Student: A tryptophan stands out on one helix of our target, an MmcQ/YjbR family DNA-binding protein from Actinomycetes. What does the surface around it ask of a 67-residue minibinder?

The target sequence is: MTSPSDWIEHRRGDGELLGWMRPHGDGFVVIDLLGRECSGELDWFEAETLIEETGIGYLADPYELRLGGCEWVRVRITEVSVSQVRVKLEDWGDVNVPTVEHVLAFPPGDDLRRHEPHKPGM

The starting binder is: HLSPNEQFYLFKDVVRSLIRKGELREERFDEFIAEYGKYMSPSQLAIQKRVLRAQFRKQLDRYLAAQ

The predicted pose of the binder on its target:
Amino acid sequence: MTSPSDWIEHRRGDGELLGWMRPHGDGFVVIDLLGRECSGELDWFEAETLIEETGIGYLADPYELRLGGCEWVRVRITEVSVSQVRVKLEDWGDVNVPTVEHVLAFPPGDDLRRHEPHKPGM
Amino acid sequence: HLSPNEQFYLFKDVVRSLIRKGELREERFDEFIAEYGKYMSPSQLAIQKRVLRAQFRKQLDRYLAAQ
Repeated sequence: MTSPSDWIEHRRGDGELLGWMRPHGDGFVVIDLLGRECSGELDWFEAETLIEETGIGYLADPYELRLGGCEWVRVRITEVSVSQVRVKLEDWGDVNVPTVEHVLAFPPGDDLRRHEPHKPGM
Repeated sequence: HLSPNEQFYLFKDVVRSLIRKGELREERFDEFIAEYGKYMSPSQLAIQKRVLRAQFRKQLDRYLAAQ
């Protein structure tokens, strides 16, 4: 599945896709590489500026995936595209543990969330 | 007819070119519509024109403030 037809791509000068602007009202809402809205209504310049300033570094953050029930497990994002989002379970550097990956929809919905670094037990 | 995204990419290219040349002014929006509106469906033109005019105004204001 390609991105919705009314999403307008914004790329860095080297061609790297940074995100999208989705028309809304007289302006745009910024869409990140996980397909999630991350702004209110902005004008063209404001939307491009936000996308540039946000970058893609957030894809390297720790995330949590909800498996099969109510359990949240730590994951890292390994691939994003408009067709899928791939994540792998945290292996904590143990080379003897097989890599376990999950393929999620784009956008991945409520089962993928950012890990909060200040949660109790951190 | 051009898709809504192609219309917006064309609009951006024209505005950026005018800014680079130092030729952006209020009359350029109506000139753009006069030249390129024929490539837009009438229903899309009515909706898109409102959005494009709002965006043009914001760009023009930024341009004039920087002069």

Tutor: That tryptophan is W44. All the structures and binding effects we discuss come from computational prediction, not from laboratory measurement. The starting binder has no reliably predicted position on the target. Each round compares a mutation with the parent sequence, meaning the best design so far.

Student: Does Q48→F, in the binder's third helix, gain or lose predicted affinity?

Tutor: It gains a great deal of predicted affinity and becomes the parent sequence. The binder now has a definite placement, with F48 against the target's D6, I8 and P23. A nonpolar ring plausibly suits I8 and P23, though that need not make it essential.

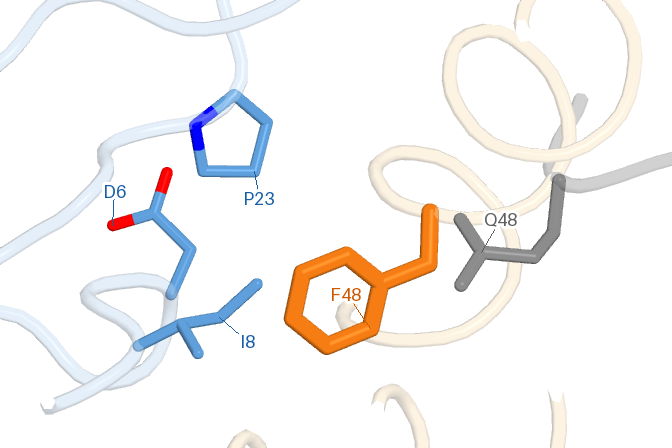
Q48→F beside target D6, I8 and P23, with the old side chain gray, the new one orange and target residues blue. In every panel, a dashed line is a polar contact in that particular model; only those that persist from model to model count as bonds in the text.

Student: Would you expect R62→N, in the same helix, to weaken binding?

Tutor: Yes, much weaker binding is predicted. R62 forms a salt bridge with the target's D43, and with asparagine the binder cannot be placed reliably. A short, neutral amide probably cannot replace that charge pairing, so R62 stays.

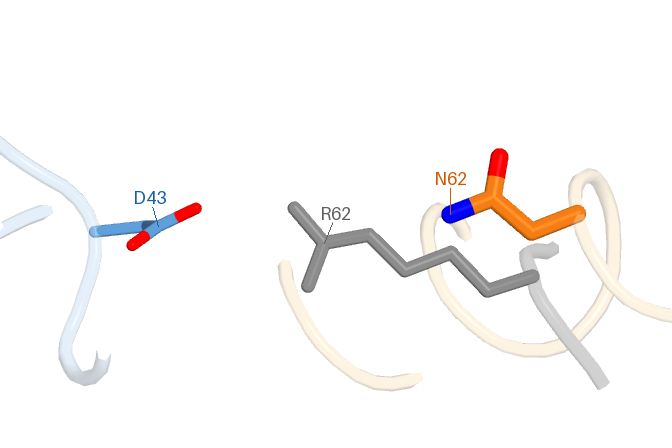
R62→N overlaid on the parent's pose, near target D43.

Student: What's the verdict on R57→Q, also in the third helix?

Tutor: Unfavourable, with far weaker predicted binding, so it is dropped. The complex becomes uncertain, yet R57 has no lasting contact with the target to lose. The contacts don't explain this result.

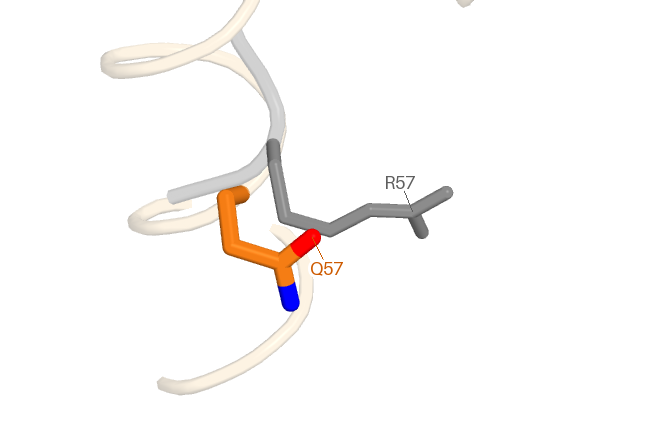
R57→Q, with no target residue close enough to draw.

Student: Does N5→T, in the first helix, raise or lower modelled affinity?

Tutor: It raises predicted affinity, and T5 joins F48 in the parent sequence. Asparagine and threonine both hydrogen-bond to the backbone of the target's E9, and threonine actually gives up asparagine's packing against E9. It may hold the bond in a better geometry, but that is an inference.

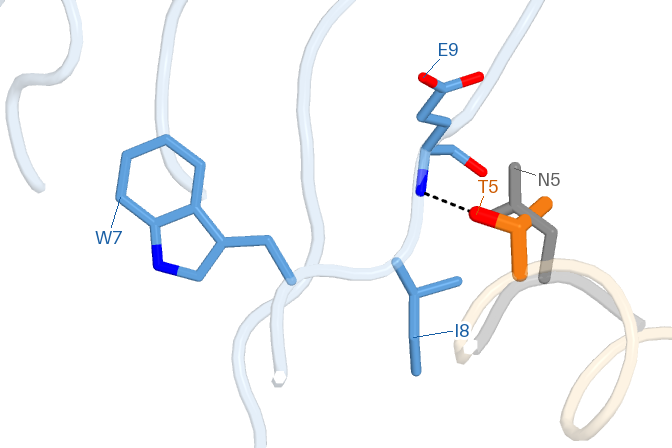
N5→T beside target W7, I8 and E9.

Student: Should we expect poorer binding from Q55→V, in the third helix?

Tutor: Yes, far poorer binding is expected, and Q55 stays. Glutamine hydrogen-bonds to the target backbone at D26 and W44 while resting against F28, D43 and W44. Valine leaves no dependable binding arrangement, probably because its side chain is shorter and cannot make those bonds.

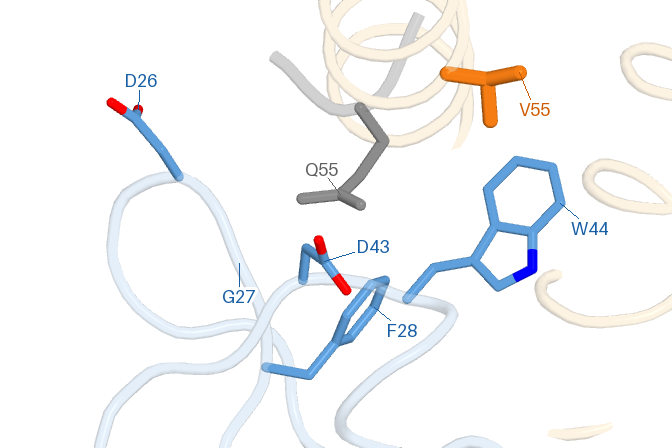
Q55→V overlaid on the parent's pose, among target D26, G27, F28, D43 and W44.

Student: How does I47→M, earlier in that helix, fare?

Tutor: Neutral: predicted binding is about the same. Isoleucine lies against the target's D6 and P23, whereas methionine keeps only D6. This position's contact with P23 seems dispensable, but without a gain, I47 remains.

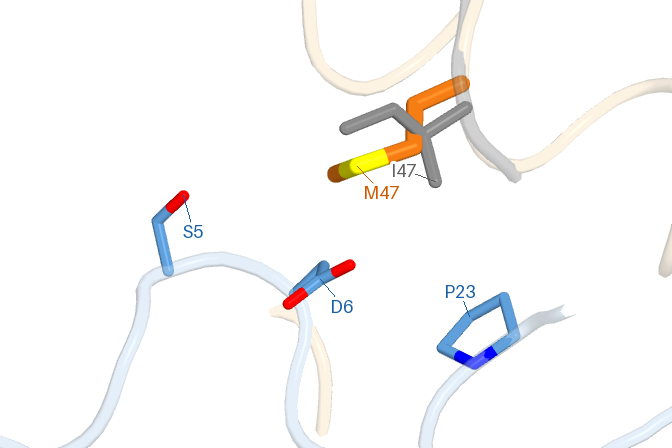
I47→M beside target S5, D6 and P23.

Student: Is computed affinity gained or lost with R50→N, a turn further along?

Tutor: Much is lost in the prediction, so R50 stays. Arginine leans on the target's G25 and forms a salt bridge with D26. With asparagine the placement becomes doubtful, suggesting that this acidic loop favors a long, positive side chain.

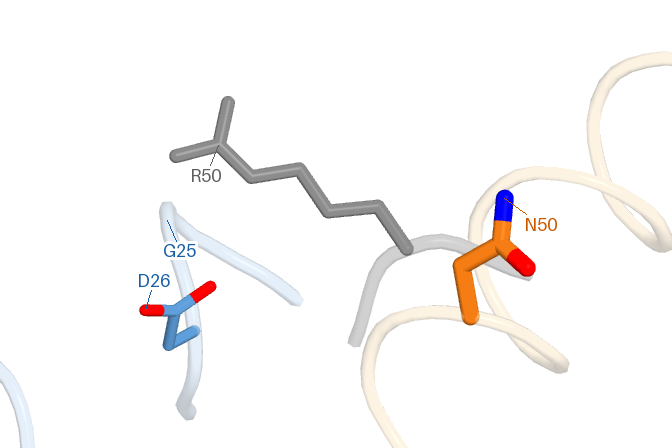
R50→N near target G25 and D26.

Student: Would you expect the reversal, F48→Q, to bind less well?

Tutor: No, comparable binding is expected. Glutamine only grazes the target's I8 and P23, where phenylalanine packs against both and D6. The parent now carries T5, which perhaps makes it less dependent on the ring that helped so much earlier. F48 is still carried forward.

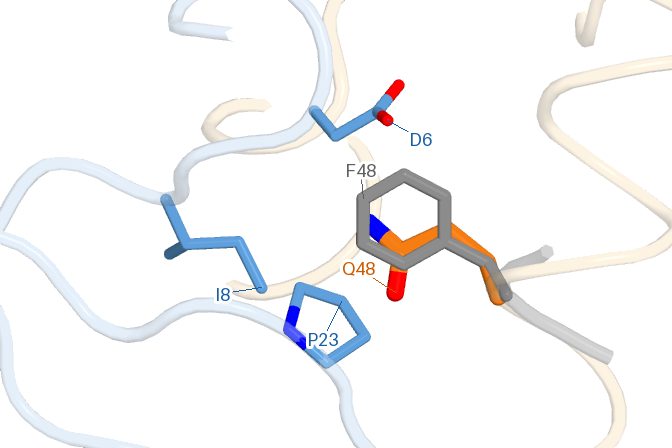
F48→Q beside target D6, I8 and P23.

Student: What's the verdict on R57→K?

Tutor: Neutral, with modelled binding essentially unchanged. Lysine keeps the positive charge, and neither side chain engages the target consistently. The parent sequence retains R57.

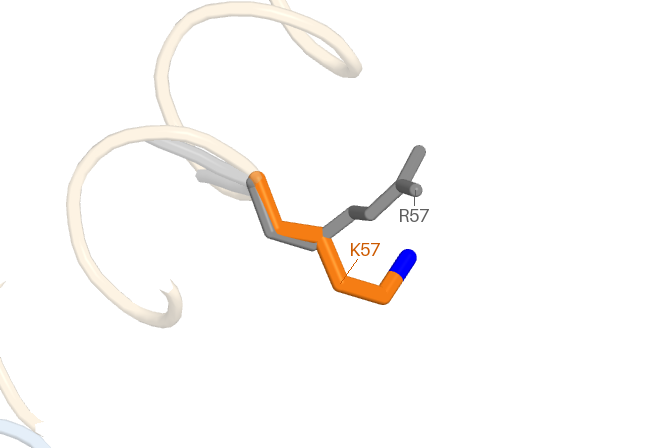
R57→K, with no target residue within drawing range.

Student: Does P4→A, near the start of the first helix, gain or lose modelled affinity?

Tutor: It gains predicted affinity, and A4 enters the parent sequence. Both residues sit against the target's D6, so the contacts offer no explanation. Removing proline's ring may let the backbone settle more comfortably.

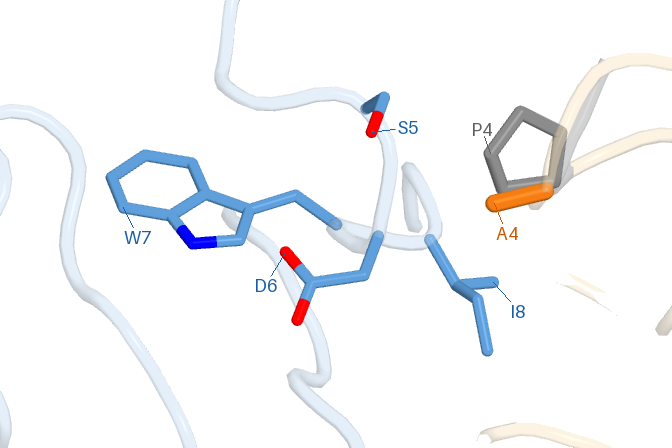
P4→A beside target S5, D6, W7 and I8.

Student: Is weaker binding predicted with F11→H, further along that helix?

Tutor: Yes, much weaker binding is predicted. F11 rests on the target's W44, and the histidine variant finds no convincing position. Its smaller, more polar ring is probably a poor partner for tryptophan's broad face. F11 stays.

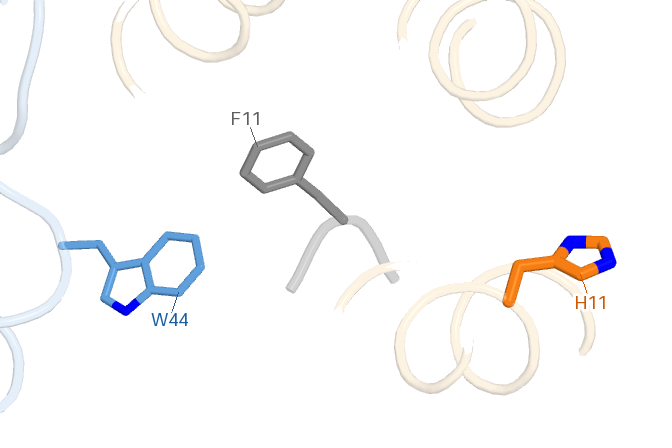
F11→H overlaid on the parent's pose, beside target W44.

Student: And the verdict on Y9→N, in the same helix?

Tutor: Neutral: computed binding hardly changes, and Y9 is kept. Tyrosine only brushes the target strand at I8, E9, H10 and R11, and asparagine makes no persistent contact. The binder's R50 also loses its hydrogen bond to the backbone of target G25, at no evident cost.

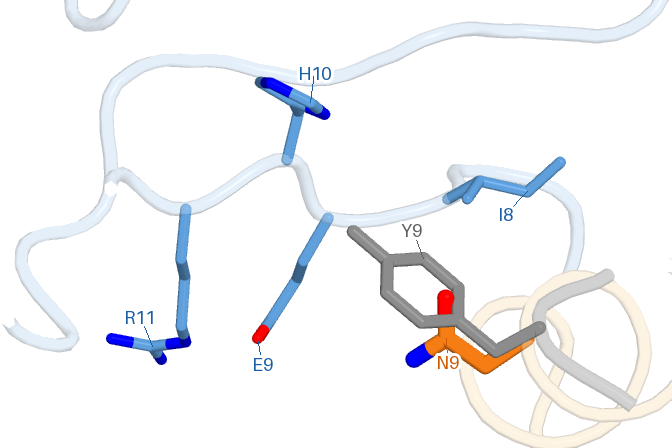
Y9→N near target I8, E9, H10 and R11.

Student: Does computed affinity rise or fall with K12→Y, also in the first helix?

Tutor: Predicted affinity falls sharply, so K12 stays. Lysine lies along the target's W44 and forms a salt bridge with E48, while tyrosine leaves the complex unresolved. Lysine likely fits because it offers both a hydrocarbon stem and a positive tip, and tyrosine lacks that charge.

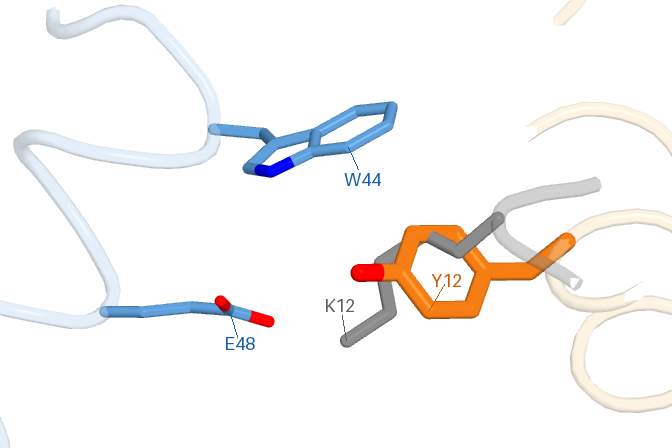
K12→Y overlaid on the parent's pose, beside target W44 and E48.

Student: Would you expect R57→Q to weaken the current parent sequence?

Tutor: No, similar binding is expected this round, and R57 remains. Neither residue holds a target contact, although the binder's R50 again loses its bond to target G25. The same mutation was very damaging before T5 and A4 arrived, so they may make the design more tolerant.

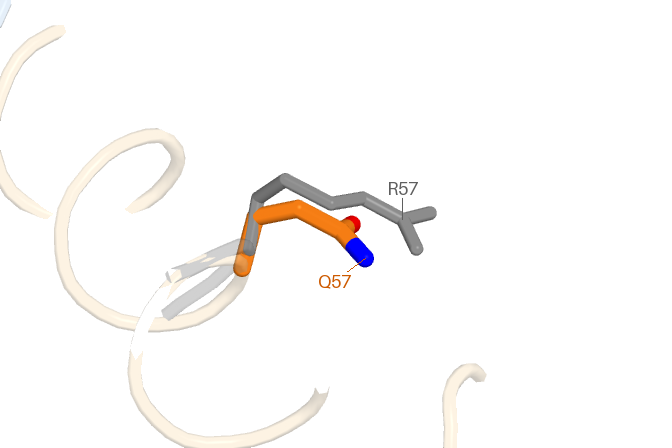
R57→Q, with no target residue near enough to show.

Student: What's the verdict on S3→N, in the loop before the first helix?

Tutor: Neutral, with predicted binding about level. Neither small polar residue keeps in touch with the target, and S3 stays.

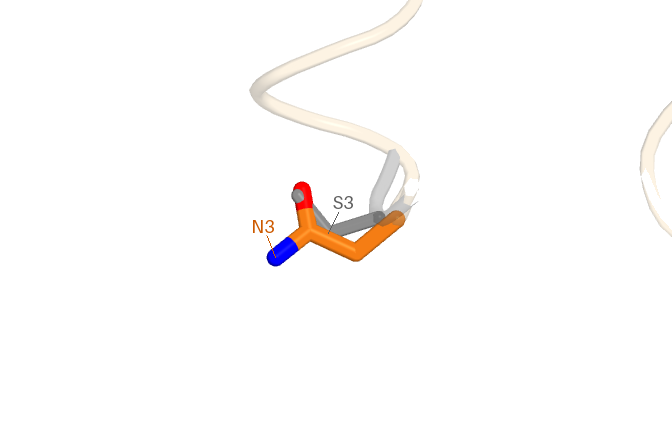
S3→N, with no target residue close enough to draw.

Student: Does S43→A, in the third helix, gain or lose modelled affinity?

Tutor: Neither; predicted affinity is roughly conserved. Serine has no regular partner on the target and alanine finds none, so S43 is retained.

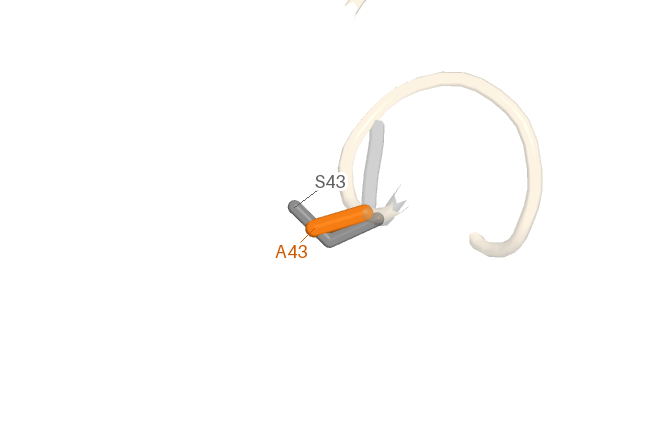
S43→A, with no target residue within drawing range.

Student: Which design is best overall?

Tutor: The one carrying Q48→F, N5→T and P4→A. It is predicted to bind far better than the starting design, with a confidently modelled interface.

Its sequence is: HLSATEQFYLFKDVVRSLIRKGELREERFDEFIAEYGKYMSPSQLAIFKRVLRAQFRKQLDRYLAAQ

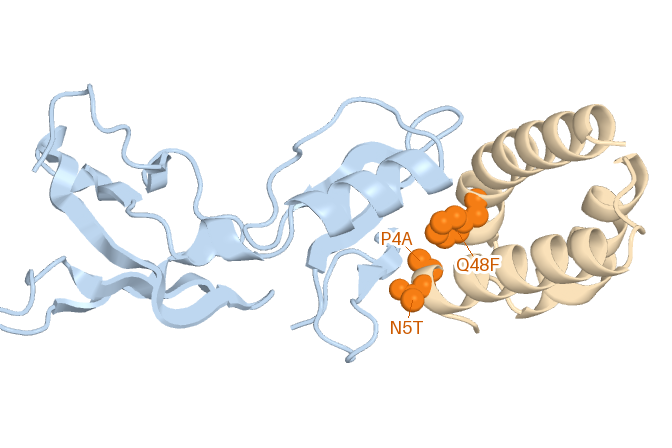
The whole final complex, with the target pale blue, the binder pale orange and the side chains changed by P4→A, N5→T and Q48→F as orange spheres.

Student: So what does this target want from a binder?

Tutor: The predictions favor surrounding the target's W44, here with the binder's F8, F11, K12, Q55 and Q59. They prefer a nonpolar aromatic ring at binder position 11, a long positive side chain at 12 to reach target E48, and an amide at 55 that can bond to the target backbone. The binder's F8 also covers target I8, M21 and F28, and its V51 meets P23, G27 and F28, though no round tests F8, V51 or Q59.

Nearby, the favored design answers acidic residues with positive ones. Binder R50 pairs with target D26, and the untested K58 pairs with D43. R62 pairs with D43 in an earlier parent and is worth keeping, although it is absent from the final interface.

Along the target's D6 to E9 stretch, the predictions favor alanine over proline at binder position 4, and threonine over asparagine at 5. Phenylalanine at 48 helps greatly at first but is replaceable by glutamine once T5 is present. The mutations tried at 3, 9, 43 and 47 change little, and the effect at 57 depends on the rest of the sequence.

Above all, the predictions argue against removing the binder's charges at 12, 50 and 62, making the ring at 11 more polar, or trading Q55's hydrogen bonds for a short nonpolar side chain.